The target was a uracil-DNA glycosylase-like domain-containing protein from Bacillota: MKLAVISPWPELTAPVEARECARCGLAGQRKRVIWGEGTPGAPVMIILDNPGAREDKEGRPFVCGTRLALREAMERGGLRPEDVFLTFLLKCRPIRSYDRESSRSACLPYLKEQIMDMRPRLLVCMGNVVTGTLFSGHEVKDLRGRRLAYENLPALATYHPLAARRRPNLLKLIASDLADAAEYLKRG

The starting design was a 66-residue minibinder: QKFDVSEYNWEGLTPQEVYEMARELMRYLRRNGLDTPEAYRQVREAARDAFFRAMAAEAAAAQQQQ

This is the structural model for those sequences.
């Protein structure tokens, strides 16, 4: 049984109070607030840095280089789409310069709310923006392979899927890190 | 365990409604001190099962409209 397995995960509608968010300057850049997509009871939450152009414009999941690389890494690592909910550190797409630290700080409470409201078993932080924000400025290269914790949940860090589009050798590393995630799910 | 997810009706929900129900149940658990690992597991598993039923129902409805 294989419903259109990955595409599209249903996008979740942002809570009413978040739809008109003005907490940071990205309110002036976005077309809409993007909350996340995927399986509501998913044991793994994957966190990317921000939505892309397609998510911002039409709200439909878009198969782009990032999503293709992520899917390939998940398949190779044995992490099933039905076990994943995908969200973002920033709920708004940046298209111009913006105050990065201010926006990340202002938006982070939404991510914490999602973590509390979904209670996944494991967080997967993809890329240096997410990793640095959640783990005191540390980089993926220094934290991947380690057992981390965020908001009292286990976490791991790995490279951003887009990096694999530019450096294909990173796909193997991402897949290996997602295999660790899949193995973690089997233990419990 | 005192929390029992089977007391809640997950039938007939859209995918968005499944998510909203799961979210509200997670908040209920925390608010009432029932937020044990077992209670979280019950909500996650029920929501996942209901979600796939909801997705299948939407796919079937879309096919009937073609």
């Amino acid at each position: 049984m294989k419903l259109a397995v990955i595409s599209p995960w249903p996008e979740l509608t942002a809570p009413v109070e978040a739809r008109e968010c003005a907490r940071c300057g990205l309110a002036g850049q976005r077309k809409r607030v993007i909350w996340g997509e995927g399986t509501p009871g998913a044991p793994v939450m994957i966190i990317l840095d921000n939505p892309g152009a397609r998510e911002d414009k039409e709200g439909r999941p878009f198969v782009c280089g990032t999503r293709l690389a992520l899917r390939e890494a998940m398949e190779r690592g044995g992490l099933r789409p039905e076990d994943v909910f995908l969200t973002f550190l920033l709920k708004c797409r940046p298209i111009r310069s913006y105050d990065r630290e201010s926006s990340r700080s202002a938006c982070l409470p939404y991510l914490k709310e999602q973590i509390m409201d979904m209670r996944p078993r494991l967080l997967v932080c993809m890329g240096n923006v997410v990793t640095g924000t959640l783990f005191s400025g540390h980089e993926v290269k220094d934290l991947r392979g380690r057992r981390l914790a965020y908001e009292n949940l286990p976490a791991l860090a790995t490279y951003h899927p887009l990096a694999a589009r530019r450096r294909p050798n990173l796909l193997k590393l991402i897949a290996s890190d997602l295999a660790d995630a899949a193995e973690y799910l089997k233990r419990g | 365990q005192k929390f029992d997810v089977s007391e809640y009706n997950w039938e007939g929900l859209t995918p968005q409604e499944v998510y909203e129900m799961a979210r509200e149940l997670m908040r209920y658990l925390r608010r009432n001190g029932l937020d044990t690992p077992e209670a979280y597991r019950q909500v996650r598993e029920a929501a996942r099962d209901a979600f796939f039923r909801a997705m299948a129902a939407e796919a079937a409805a879309a096919q009937q409209q073609q």

The site combined target loops, notably Pro10 to Thr13 and Thr39 to Gly41, with acidic patches at Glu82/Asp83 and Glu113/Asp117. The binder's first helix laid Val18 and Tyr19 against target Pro40 and paired Arg23, Arg27 and Arg30 with target Asp117. Its second helix ran from target Arg119 past Thr39 to Pro10. All structures and outcomes here were computed, and none was measured. Each variant was built on the best design so far, called the reference.

Against the target, the Y40K and R48F variant was predicted to perform far worse than the starting design. Binder Tyr40 had rested on target Arg119, while binder Arg48 had touched Thr39 and formed a salt bridge with Asp83. The variant could not be placed reliably, so neither mutation could be singled out.

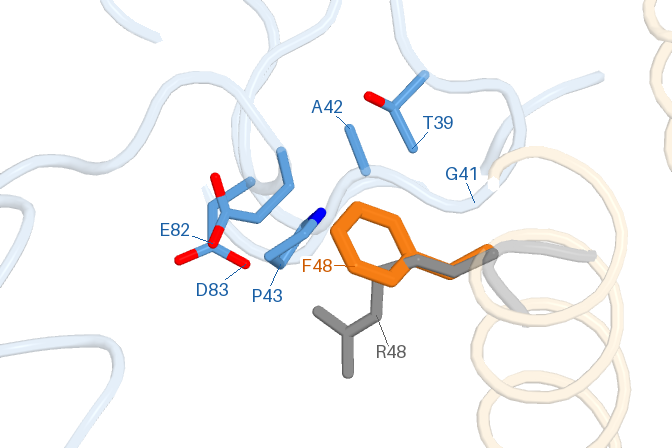
R48F is overlaid on the earlier design's pose, with the old side chain gray, the new one orange, and target residues including Thr39 and Asp83 blue. Here and below, any dashes link polar atoms that lie close in one sampled model; a bond that most other predictions lack is treated as absent in the text.

On the next prediction, Q16R, R44P and M55R made binding far weaker. Binder Gln16 and Arg44 had hydrogen-bonded to the target backbone at Thr13 and Arg119, respectively, and binder Met55 had covered Pro10. No dependable binding mode emerged. Proline may have disrupted the second helix, though either new arginine could also have contributed.

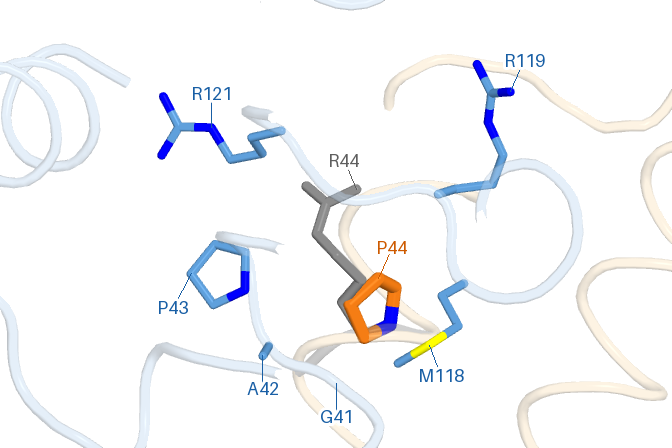
R44P is overlaid on the earlier design's pose, near target Gly41, Arg119 and Arg121.

R48K left the binder's predicted affinity about the same, and the starting design remained the reference. Lysine kept the contact with target Thr39 and the salt bridge to Asp83, and also touched Glu82. Either positive side chain seemed adequate, despite the like charge of target Arg80 nearby.

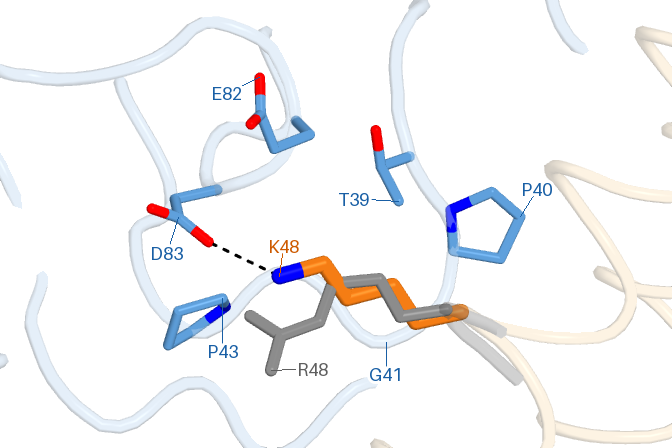
R48K is shown with target Thr39, Glu82 and Asp83.

Together, Y40Q and R44N pushed predicted binding upward, and both were carried forward. Binder Gln40 still lay against target Arg119. Binder Asn44 kept the hydrogen bond to that residue's backbone, added one to the backbone of Met118, and removed a positive charge from beside target Arg121. Binder Arg48 also gained a bond to the Glu82 backbone. Added hydrogen bonding and reduced repulsion were plausible causes, but the mutations were not separated.

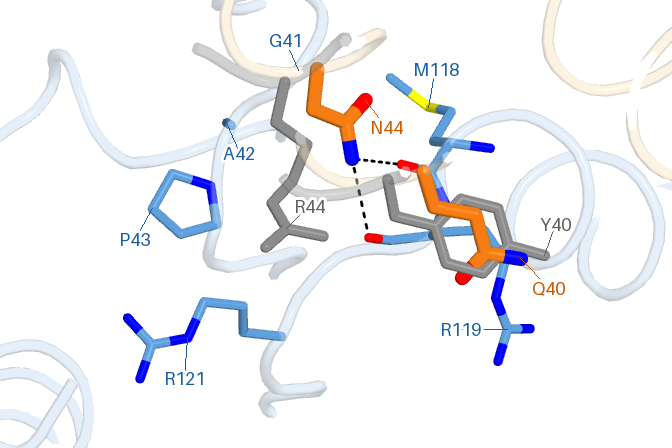
R44N and Y40Q are shown with target Met118, Arg119 and Arg121.

When N44D and A47I were applied, computed binding fell steeply. Binder Asn44 had bonded to the target backbone and Ala47 had sat against target Pro40, but the variant found no convincing placement. An aspartate side chain cannot donate hydrogen bonds as asparagine does, and isoleucine needs more room than alanine, so either could have spoiled the fit.

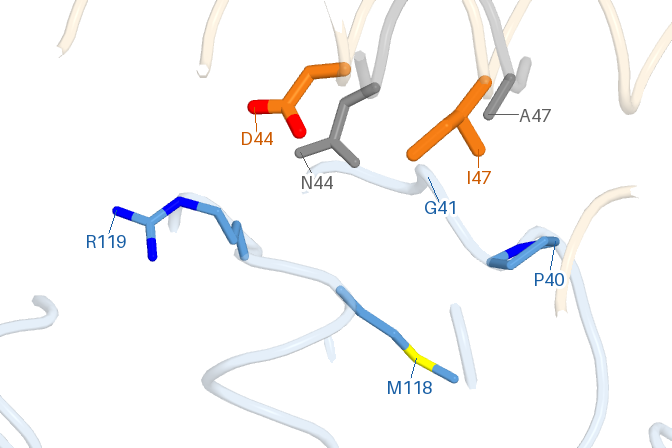
N44D and A47I are shown with target Pro40, Met118 and Arg119.

R48F alone gave a binder predicted to be far looser than the reference. Binder Arg48 had lain against target Gly41 and Pro43, bonded to the Glu82 backbone and paired with Asp83. Phenylalanine reached only Thr39, apparently too little in this setting to repay the lost interactions.

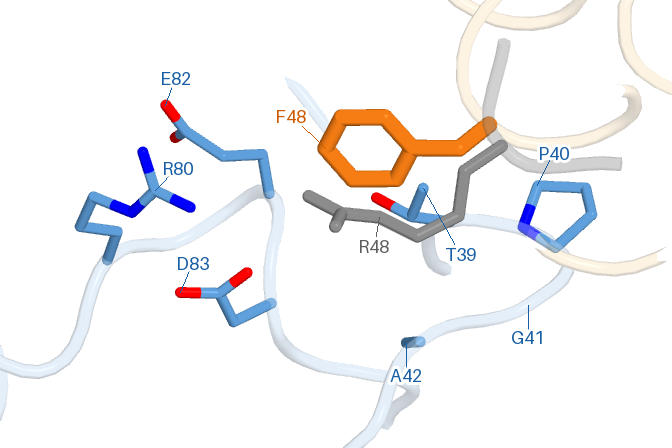
R48F is shown with target Thr39, Arg80, Glu82 and Asp83.

The A22Q variant was modelled as performing better against the target, and it became the reference. On the binder's first helix, Ala22 had only grazed target Asp117. Glutamine reached across to Pro40 and Met118, and binder Tyr19 gained packing against target Trp35. The longer side chain probably filled space that alanine had left open.

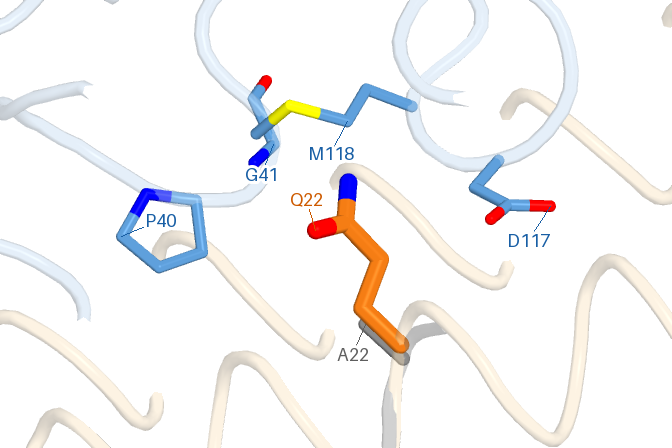
A22Q is shown with target Pro40, Asp117 and Met118.

On this new reference, R48F made predicted binding about the same and was not kept. Phenylalanine again gave up the salt bridge to target Asp83 and the backbone bond to Glu82, but now leaned on Glu82 as well as Thr39. The cost of the same mutation evidently depended on the rest of the binder.

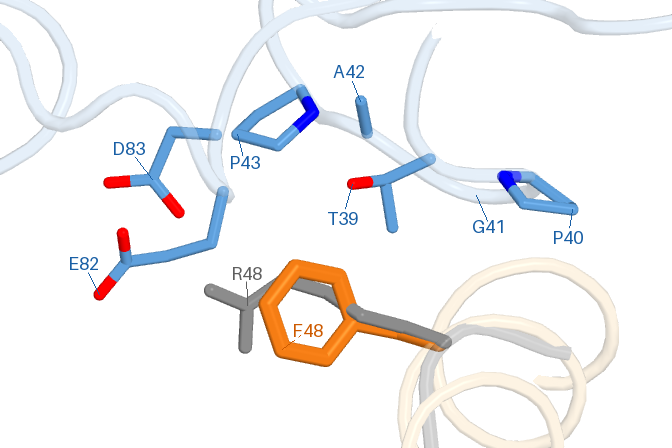
R48F is shown with target Thr39, Pro43, Glu82 and Asp83.

N44Q made the design bind worse in the prediction. Glutamine kept the backbone bond to target Arg119 but exchanged the one to Met118 for one to Ala42. Binder Arg48 meanwhile lost its Thr39 contact and Glu82 backbone bond, suggesting that the extra methylene disturbed the fit a helical turn away.

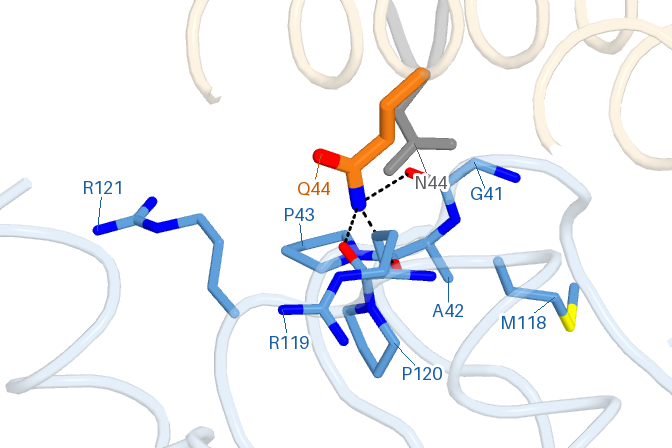
N44Q is shown with target Ala42, Met118 and Arg119.

R23I with F51M moved computed binding essentially nowhere, and neither was retained. Binder Ile23 traded salt bridges to target Glu17, Glu113 and Asp117 for packing against Leu12 and Asp117. Binder Met51 held Pro10 and Pro40 but lost Thr39. Binder Tyr19 left target Trp35 for Phe85 and the backbones of Pro10 and Gly38, so new contacts may have offset the losses.

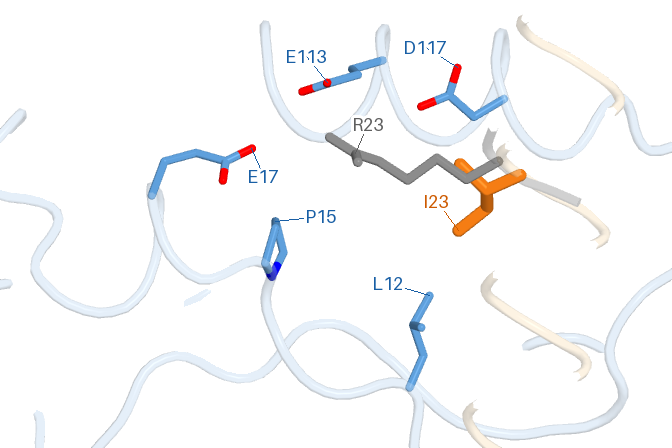
R23I is shown with target Leu12, Glu17, Glu113 and Asp117.

With M26N applied, predicted binding went down. Binder Met26 had spanned target Asp117 and Arg119, whereas asparagine bonded to the Asp117 backbone and no longer reached Arg119. Binder Gln22 also swapped packing on Met118 for a backbone bond. The new hydrogen bonds apparently did not replace the coverage of a longer, nonpolar side chain.

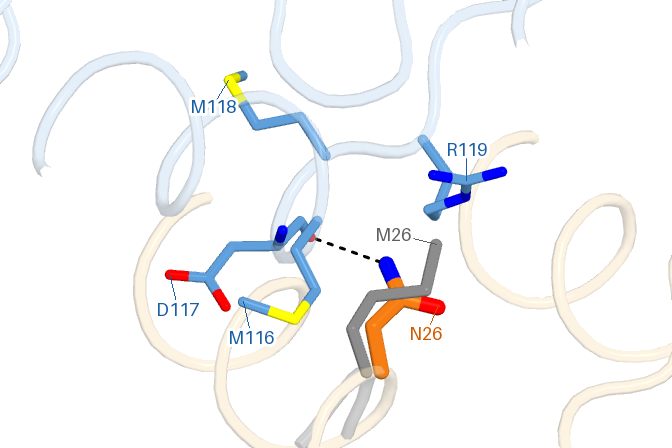
M26N is shown with target Met116 through Arg119.

N32E, P37D and N44R yielded a binder expected to be far looser than the reference. Binder positions 32 and 37 had no lasting target contact before or after. Binder Arg44 lacked the Met118 backbone bond and returned positive charge beside target Arg121, while binder Gln22 lost its packing on Pro40 and Met118. Those changes may have hurt, but indirect effects of the new acidic residues could not be excluded.

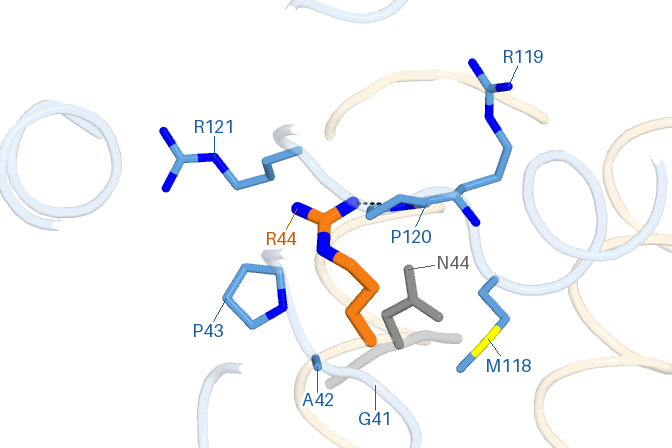
N44R is shown with target Gly41, Met118, Arg119 and Arg121.

Against the target, the M21K and F51A variant was predicted to outperform the reference, and both mutations were adopted. Binder position 21 made no consistent target contact with either side chain. Binder Phe51 had covered target Pro10, Thr39 and Pro40, while alanine kept only Pro40. Binder Gln22 and Arg48 lost contacts too, so the contacts did not explain the gain.

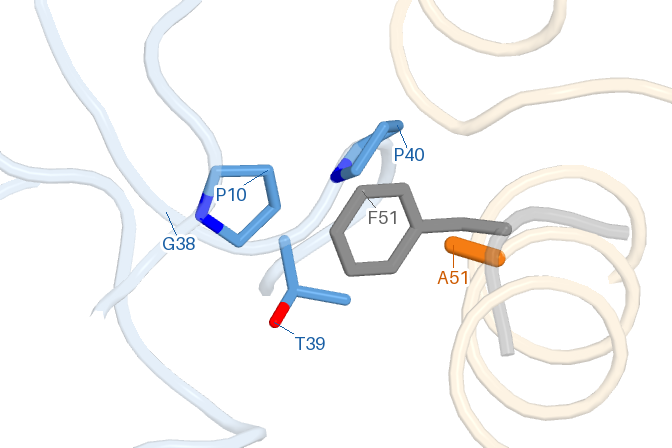
F51A is shown with target Pro10, Thr39 and Pro40.

On the prediction for Q22L, Q40Y and N44R, binding was little different, and the reference stood. Binder Leu22 touched target Pro40 as well as Met118, and binder Tyr40 stayed on Arg119. Binder Arg44 again lost the Met118 backbone bond and approached Arg121. Leucine's packing might have balanced a cost from arginine, although each mutation could also have been neutral.

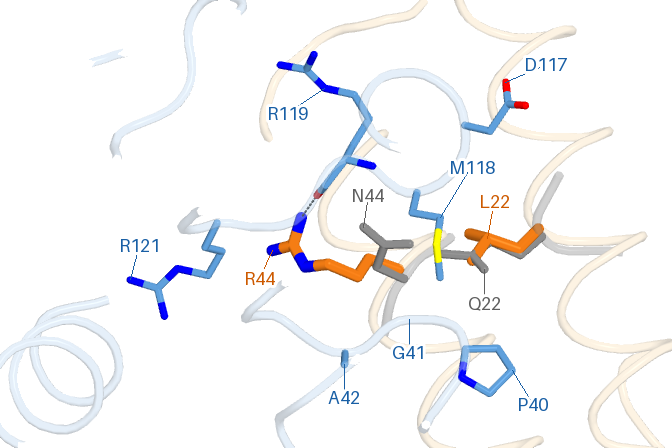
N44R and Q22L are shown with target Pro40, Met118 and Arg121.

N44R, R48F and F52R made the modelled binder hold the target better, and all were kept. Binder Arg44 bonded to the backbone of target Gly41, though still near Arg121. Binder Phe48 now lay broadly across Thr39, Gly41, Ala42, Pro43, Glu82 and Asp83. Binder Phe52 had lacked a stable contact in the reference, but arginine there formed a salt bridge with target Glu82 despite nearby Arg80. Moving the positive charge one turn along the helix may have let the ring cover the loop while the acidic patch kept a partner.

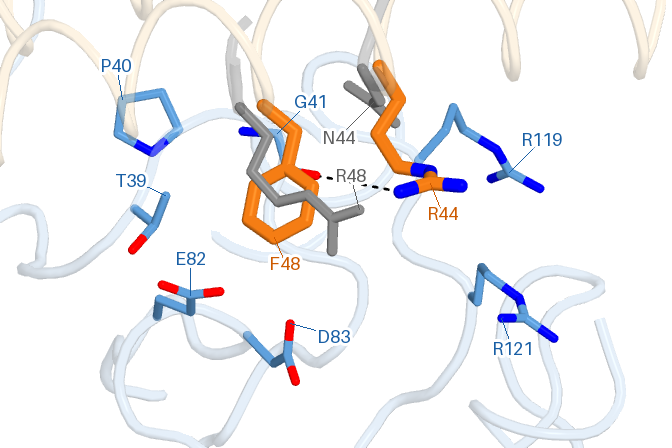
R48F and N44R are shown with target Thr39, Gly41, Glu82, Asp83 and Arg121.

A51V pushed predicted binding downward. Valine added a contact with target Thr39 to that with Pro40, but binder Met55 lost Thr39 and binder Arg52 lost its salt bridge to Glu82. The backbone bond from binder Arg44 also moved from Gly41 to Arg119. The branched side chain plausibly shifted the helix against the loop.

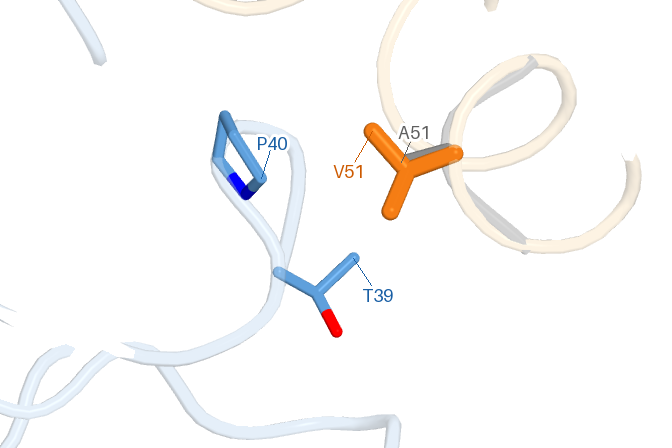
A51V is shown with target Thr39 and Pro40.

The best design carried M21K, A22Q, Y40Q, R48F, F51A and F52R, with position 44 back at arginine. Its interface was modelled with confidence, and it was predicted to bind far better than the start: QKFDVSEYNWEGLTPQEVYEKQRELMRYLRRNGLDTPEAQRQVREAAFDAARRAMAAEAAAAQQQQ

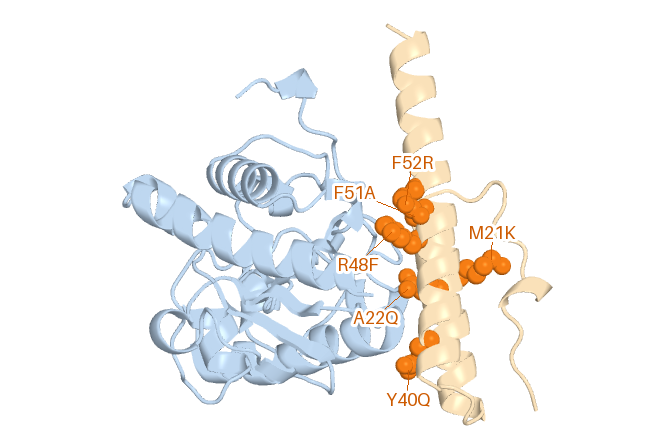
The whole final complex is shown with the target pale blue, the binder pale orange, and side chains that differ from the start as orange spheres.

On the binder's first helix, the predictions favored a side chain longer than alanine at position 22, such as glutamine, and methionine over asparagine at 26. Binder Val18 and Tyr19 covered target Pro40, and binder Arg23, Arg27 and Arg30 met the acidic patch around Asp117. Of these five, only Arg23 was varied, and its loss was tolerated alongside F51M.

On the second helix, the predictions favored alanine at 51 against target Pro40, and a positive partner for target Glu82 or Asp83, supplied either by binder position 48 or by Arg52 with Phe48 covering the loop. Binder position 44 suited a hydrogen-bond donor to the target backbone, asparagine or arginine depending on its neighbors. The predictions argued against glutamine at 44, valine at 51, and assuming that Phe48 would suit every background. Proline or aspartate at 44, lysine at 40 and isoleucine at 47 also warranted caution, though each was seen only with other mutations.